# Mutational analysis of a minibinder against the DNA polymerase V autoproteolytic subunit

Target sequence: MKEITLYKRGTAHTLIPLYAEAIHAGFESPAADYEEARIDLNDYVSKYPAATFFARVTGECMTGSGIYPNDLLVVDKSLTPQQGDIVVGIIDNEFILRSYFKQGNKEYLMPDNNYFKPIERSEVSHFEIWGVVPHSVLDQRRRNGARINRFEQALRR

Starting binder sequence: SNEVIILLPGFEQFYLEISEDGKSVEIYDIEDDDALVAESNIEGMGPSEIIDFAFEVAEAVENQ

Here is the predicted structure of the unmutated complex.
Amino acid sequence: MKEITLYKRGTAHTLIPLYAEAIHAGFESPAADYEEARIDLNDYVSKYPAATFFARVTGECMTGSGIYPNDLLVVDKSLTPQQGDIVVGIIDNEFILRSYFKQGNKEYLMPDNNYFKPIERSEVSHFEIWGVVPHSVLDQRRRNGARINRFEQALRR
Amino acid sequence: SNEVIILLPGFEQFYLEISEDGKSVEIYDIEDDDALVAESNIEGMGPSEIIDFAFEVAEAVENQ
Repeated sequence: MKEITLYKRGTAHTLIPLYAEAIHAGFESPAADYEEARIDLNDYVSKYPAATFFARVTGECMTGSGIYPNDLLVVDKSLTPQQGDIVVGIIDNEFILRSYFKQGNKEYLMPDNNYFKPIERSEVSHFEIWGVVPHSVLDQRRRNGARINRFEQALRR
Repeated sequence: SNEVIILLPGFEQFYLEISEDGKSVEIYDIEDDDALVAESNIEGMGPSEIIDFAFEVAEAVENQ
């Protein structure tokens, strides 16, 4: 079915310039300024904007690769996974973040964090890769606490 | 639980999930306490088709 069921939205709504609103012909508004800023970021992190979506990290499975909760990932659904690529996929209707790793005839979704276990394709009934992550945007301010702690240790206070 | 939240460029206040039965995409509004604002059947769709369709769903939510 291709029908869309819409539910009533709440009244607490912050008006944010969106591409849909900025597409209206003849509209002269602050949305044009916001759209230009977004285009600059999108151009920097995406070669194929039509094939790109974003993912906000909520888990810790890739911290060894420097990816932490609240980081923003650029996901390119047009790329075919290569050995070692970080991918966003779905297993049992849950989105996962792992590195693609093929060894012999086996395919793995590898964590980069020893507290997480590898996932082998044969061990799951529904395993689909939705896209490859060529870029990540780190939330540097959320890293301040850990960074400050390392500096204090280095200074031996 | 999900290790990422899927966002759509131009519609970043919304995120998507796949229903527990795997048959629907669900759109939630981050700015409205994660309220479910749209749902649509995705049976027979691959990942690329689901993402493209999610943009259509997000646009429909904005236009009401």

The target is the autoproteolytic subunit of translesion error-prone DNA polymerase V from Sphingobacteriales, possibly a single domain of it. The 64-residue binder pairs its first strand with target Phe54 and Arg56, and its fourth with target Thr5 and Tyr7. Its helix lies against target Ile4, Phe53, Lys77 and Trp130.

All structures and effects described here are computed, and none is measured in the laboratory. Each step mutates the parent, meaning the best design so far. Residues belong to the binder unless assigned to the target.

## The N-terminal loop and first strand

Step 1 puts leucine in place of Glu3, valine in place of Ile5, threonine in place of Glu12 and phenylalanine in place of Ile50. Glu3 forms a salt bridge with target Arg98, Ile5 pairs with target Arg56, Glu12 grazes target Phe54, and Ile50 rests against target Trp130. Predicted binding is greatly reduced, and no reliable pose emerges. Losing the salt bridge may contribute, although no mutation is isolated.

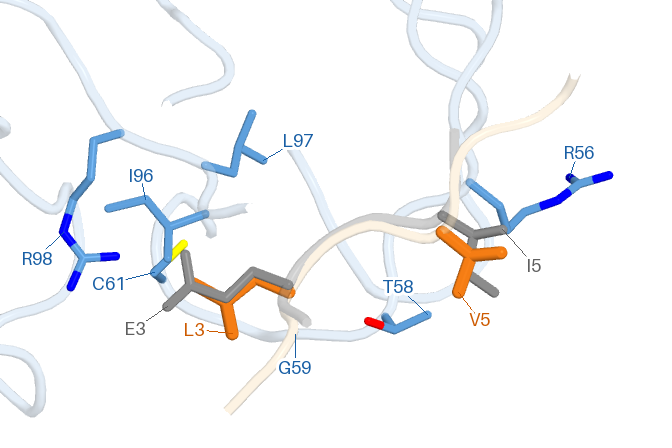
Leucine and valine (orange) in place of Glu3 and Ile5 (gray), with target Arg56, Thr58 and Arg98 (blue). Dashes in these pictures mark polar contacts in a single prediction; the discussion ignores those that don't recur across predictions.

Step 2 introduces aspartate in place of Asn2, leucine in place of Ile5 and isoleucine in place of Phe55. Asn2 contacts target Thr58 and Phe95, Ile5 contacts target Arg56 and Thr58, and Phe55 brushes target Thr52. The variant comes out ahead in the prediction and becomes the parent. Asp2 gains a backbone hydrogen bond to target Gly59, Ser1 takes over the contacts with target Phe95, and Leu5 preserves the strand pairing. A better-seated N terminus may explain the joint effect.

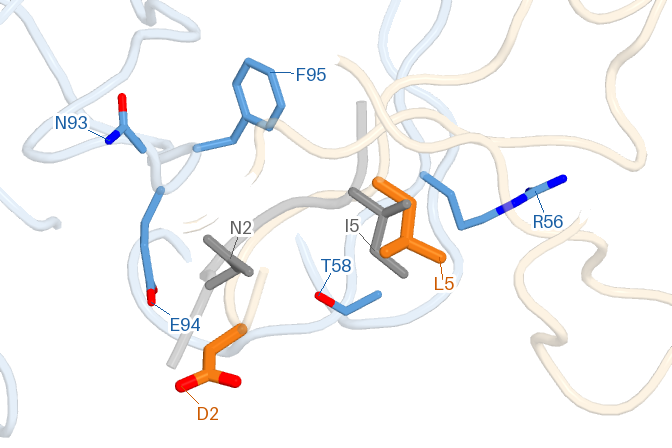
Aspartate and leucine in place of Asn2 and Ile5, with target Arg56, Thr58 and Phe95.

Step 3 combines threonine in place of Ile6, glutamine in place of both Glu12 and Glu17, and methionine in place of Phe53. Ile6 sits against target Phe53 and Phe95, the glutamates skim target Phe54 and Phe95 respectively, and binder Phe53 meets target Lys2. By the model, this variant is far less likely to bind. It cannot be placed reliably, perhaps because threonine brings a hydroxyl into an aromatic patch.

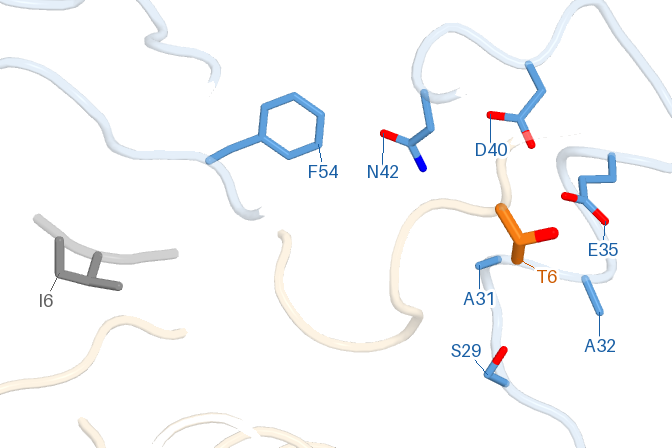
Threonine in place of Ile6, overlaid on the parent's pose, with target Ser29, Glu35 and Phe54.

Step 4 tests only lysine in place of Ile6, the residue against target Phe53 and Phe95. Expected affinity falls sharply, leaving no dependable pose. These rings probably need a hydrophobic partner, since burying a charge is costly.

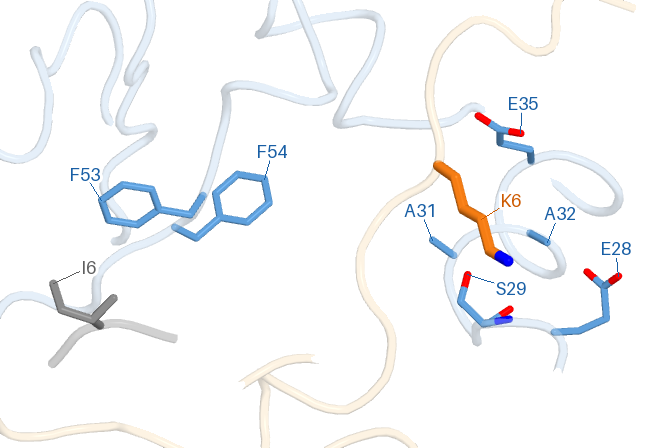
Lysine in place of Ile6, overlaid on the parent's pose, with target Glu35, Phe53 and Phe54.

Step 5 sets isoleucine in place of Leu7, proline in place of Asp21, aspartate in place of Asn41 and serine in place of Val61. Leu7 pairs with target Phe54, while the others make only glancing contacts. The variant underperforms badly in silico. With its pose uncertain, disturbed packing along the first strand is only one possible cause.

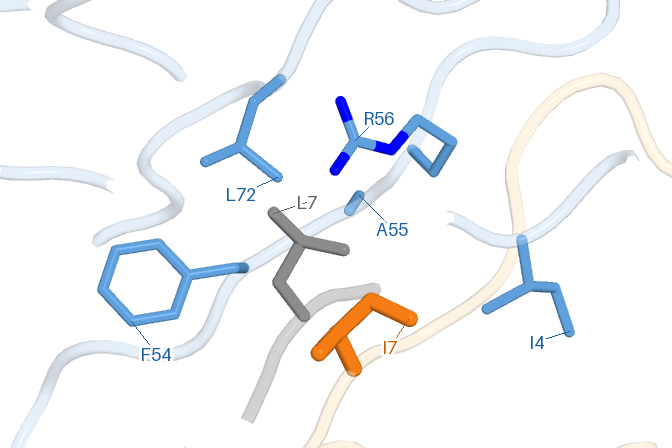
Isoleucine in place of Leu7, with target Phe54, Ala55 and Arg56.

## The periphery, helix and paired strands

Step 6 puts tryptophan in place of Glu31, a loop residue without a stable target contact. Predicted binding is strongly reduced. Trp31 has no lasting contact either, so the contacts do not explain the loss.

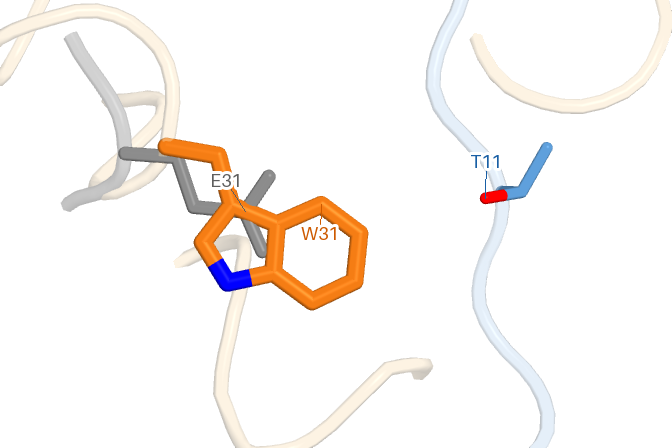
Tryptophan in place of Glu31, with target Thr11.

Step 7 introduces tyrosine in place of Phe53, which leans from the binder's helix onto target Lys2. The mutation is expected to enhance affinity and is carried forward. Tyr53 keeps the same contact. Its hydroxyl may suit this polar edge, although no new hydrogen bond appears.

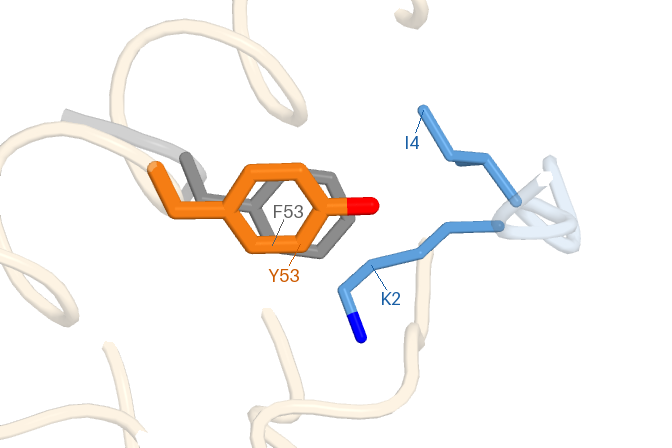
Tyrosine in place of binder Phe53, with target Lys2 and Ile4.

Step 8 has asparagine in place of Leu5, phenylalanine in place of Leu7, tryptophan in place of Asp21 and serine in place of Glu39. Leu5, Leu7 and Glu39 pair with target Arg56, Phe54 and Thr5 respectively, and Asp21 grazes target Asn93. This variant falls far behind in the prediction and lacks a credible pose. Side chains influence backbone pairing, so asparagine, a poor strand former, may contribute.

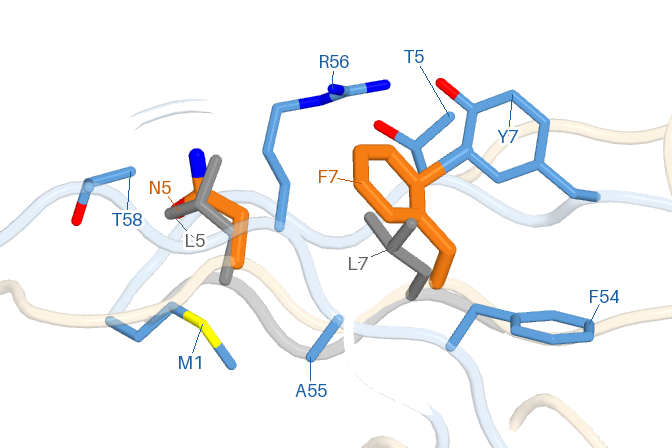
Asparagine and phenylalanine in place of Leu5 and Leu7, with target Phe54, Arg56 and Thr58.

Step 9 brings aspartate in place of Ser24, asparagine in place of Asp33, phenylalanine in place of Ile55 and leucine in place of Ala58. None of the old residues consistently touches the target. Predicted binding is improved, and this variant becomes the parent. The new residues also make no steady contact, but Val4 gains packing against target Ala55 and Arg56, and Pro9 against target Phe54, while Leu7 loses some. The effect is probably indirect, perhaps through repacking within the binder.

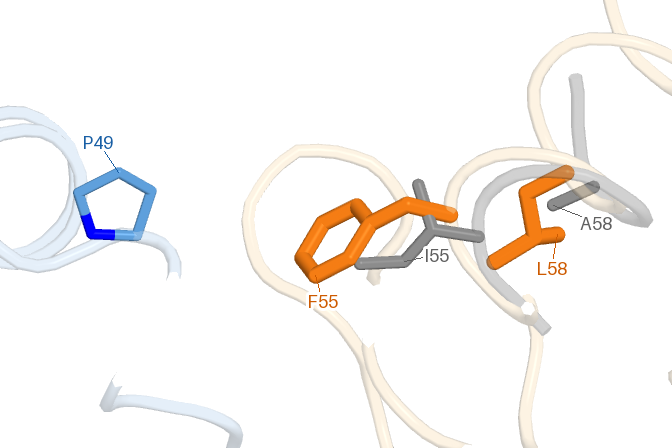
Phenylalanine and leucine in place of Ile55 and Ala58, with target Pro49.

Step 10 tests asparagine in place of Pro9, arginine in place of Glu31, asparagine in place of Leu36 and tyrosine in place of Pro47. Pro9 contacts target Phe53 and Phe54, Glu31 brushes target His13, Leu36 meets target Tyr7, and Pro47 adjoins target Glu128 and Trp130. The model finds binding much less likely and gives no firm pose. Altering nonpolar contacts with aromatic rings is a plausible cause.

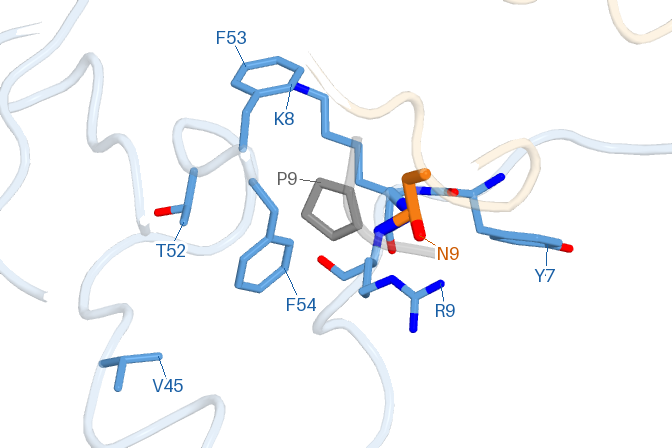
Asparagine in place of Pro9, with target Thr52, Phe53 and Phe54.

## The binder's termini and flanking contacts

Step 11 puts isoleucine in place of Glu3, which hydrogen-bonds to the backbone of target Leu97 and forms the salt bridge with target Arg98. Predicted binding drops steeply, with no trustworthy pose. Isoleucine can make neither interaction, suggesting that the carboxylate anchors this loop.

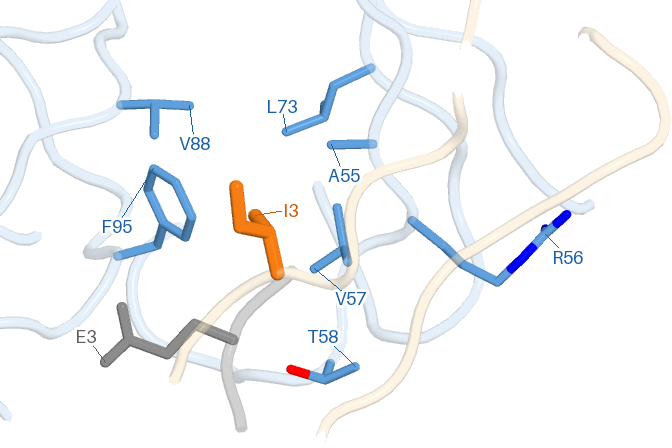
Isoleucine in place of Glu3, with target Arg56, Thr58 and Phe95.

Step 12 combines alanine in place of Asp2, serine in place of Val4, asparagine in place of Ala38 and leucine in place of Glu39. Asp2 bonds to target Thr58, Val4 nestles against target Phe95 and Leu97, Ala38 skims target Leu6, and Glu39 bonds to target Thr5 and Tyr7. The set is expected to reduce affinity greatly. The pose is unresolved, but weaker hydrophobic packing at position 4 could contribute.

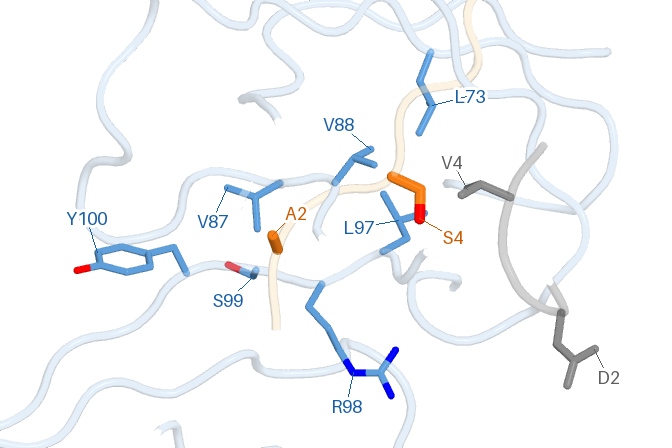
Alanine and serine in place of Asp2 and Val4, overlaid on the parent's pose, with target Val88, Leu97 and Arg98.

Step 13 introduces glutamine in place of Val61, which contacts target Arg9 through packing and a backbone hydrogen bond. The variant underperforms in silico. Gln61 lies against target Leu6 instead, and Val37 also loses target Arg9, suggesting that compact valine helps seat this arginine.

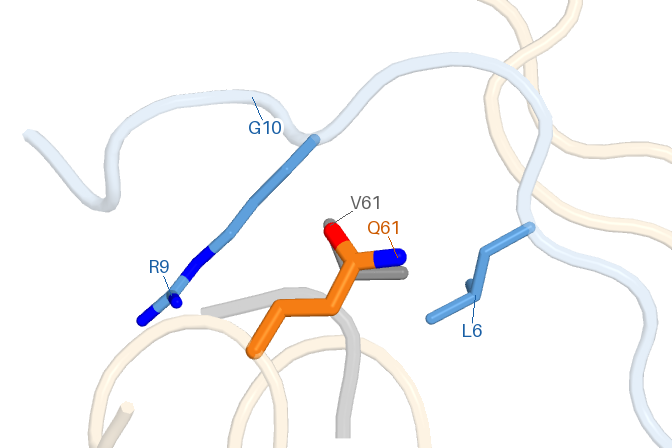
Glutamine in place of Val61, with target Leu6, Arg9 and Gly10.

Step 14 sets arginine in place of Glu3, isoleucine in place of Pro9 and lysine in place of Leu16. Glu3 engages target Arg98, Pro9 meets target Phe53 and Phe54, and Leu16 grazes target Phe95. Predicted binding is severely reduced, without a reliable pose. Arg3 removes the carboxylate and may repel target Arg98, though the other mutations could also matter.

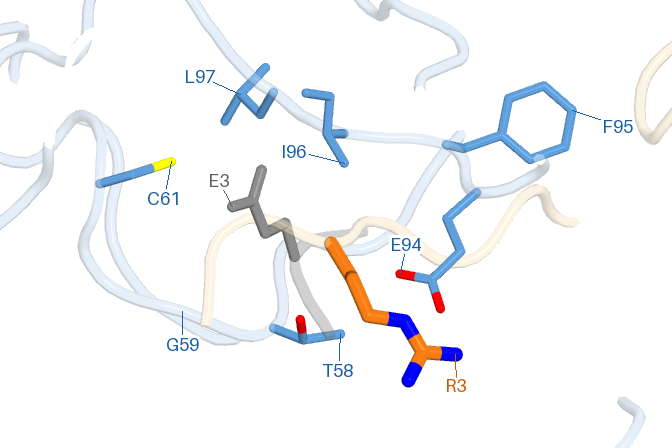
Arginine in place of Glu3, with target Thr58, Cys61 and Leu97.

Step 15 has isoleucine in place of Phe14, leucine in place of Glu17, glutamine in place of Glu43 and threonine in place of Ser48. Phe14 brushes target Arg9, Glu17 lies near the similarly charged target Glu94, and Glu43 and Ser48 hydrogen-bond to target Lys2 and Lys77 respectively. The variant comes out far behind in the prediction. No dependable pose shows why, and any relief of charge repulsion appears insufficient.

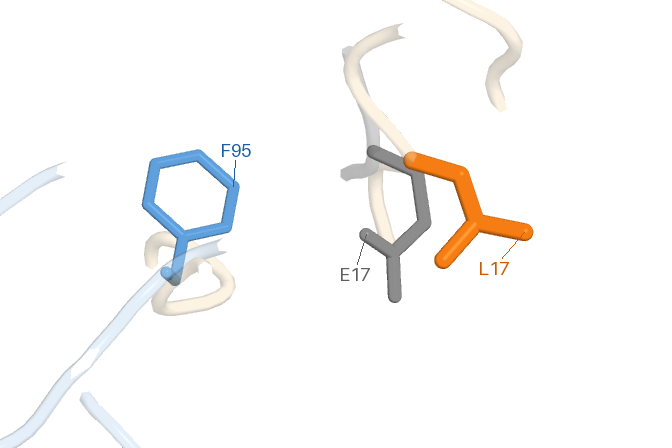
Leucine in place of Glu17, overlaid on the parent's pose, with target Phe95.

Step 16 brings aspartate in place of Glu39, arginine in place of Ile51 and glutamine in place of Glu62. Glu39 bonds to target Thr5 and Tyr7, Ile51 fits against target Phe53, Lys77 and Trp130, and Glu62 forms a salt bridge with target Arg9. Expected affinity is much lower. The binder shifts, Asp39 loses the strand pairing and Gln62 the salt bridge, and Arg51 leaves target Lys77 and Trp130 to bond with the backbone of target Pro49 and Thr52. Any of these losses could be responsible.

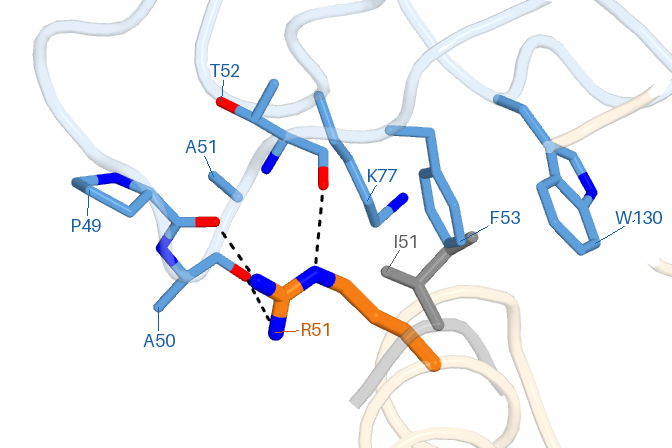
Arginine in place of Ile51, with target Pro49, Thr52, Phe53, Lys77 and Trp130.

Step 17 tests asparagine in place of Gln13, which lightly touches target His13. By the model, binding becomes far less likely. Asn13 makes no steady contact, and Val37 and Val61 lose their packing against target Arg9. The shorter side chain may act indirectly, as its own contacts hardly explain so large an effect.

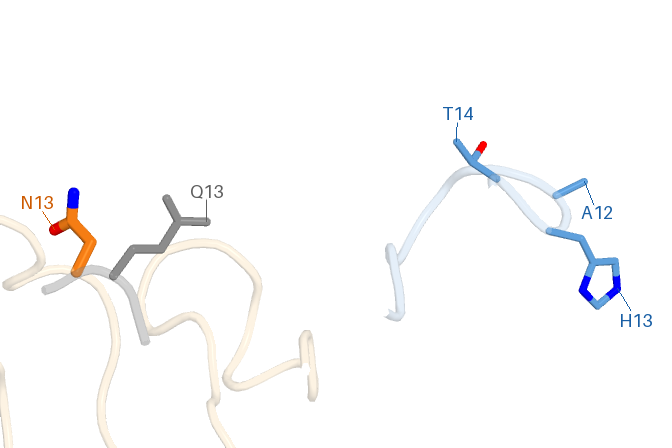
Asparagine in place of Gln13, with target Ala12, His13 and Thr14.

Step 18 puts aspartate in place of Glu20, whose backbone hydrogen-bonds to target Asn93. Predicted binding is essentially unchanged, and the parent is retained. Asp20 sits near the negative target Glu94 but keeps the bond, which presumably depends little on side-chain length.

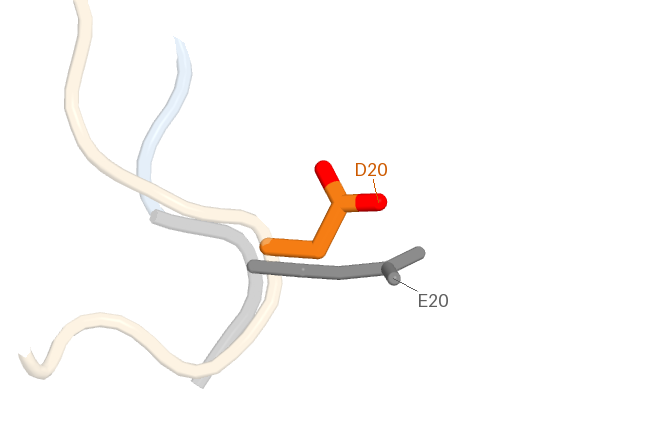
Aspartate in place of Glu20, with no target residue near enough to show.

## The whole interface

The best design comes from step 9, incorporates steps 2 and 7, and far outperforms the start in silico. It differs by Asp2, Leu5, Asp24, Asn33, Tyr53 and Leu58, with Phe55 restored.

Final binder sequence: SDEVLILLPGFEQFYLEISEDGKDVEIYDIEDNDALVAESNIEGMGPSEIIDYAFEVLEAVENQ

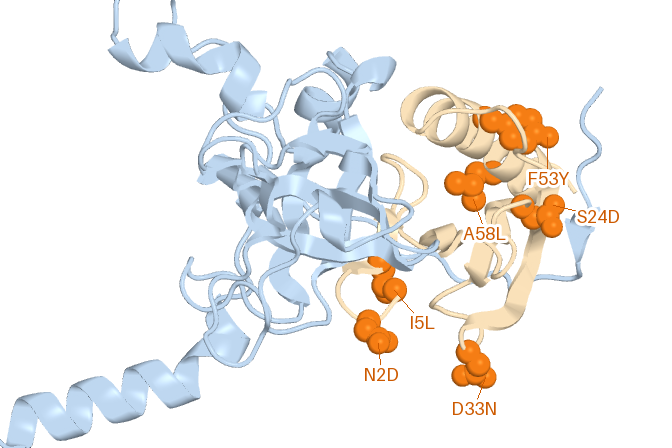
The final complex, with the target pale blue, the binder pale orange and side chains that differ from the start as orange spheres.

The predictions favor a binder that pairs with both target strands, through positions 5 and 7 and positions 37 and 39, and presents glutamate at position 3 to target Arg98. They favor hydrophobic residues at positions 4, 6 and 51, against target Phe53, Phe95 and Trp130, although only position 6 is tested alone. Tyrosine is preferred to phenylalanine at position 53, and valine to glutamine at position 61, where it joins Glu62 in holding target Arg9.

They disfavor losing the carboxylate at position 3 or placing polar or charged groups against the aromatic patch. Peripheral loops also warrant caution, since Gln13 and Glu31 scarcely touch the target, yet a single mutation at either sharply reduces predicted binding.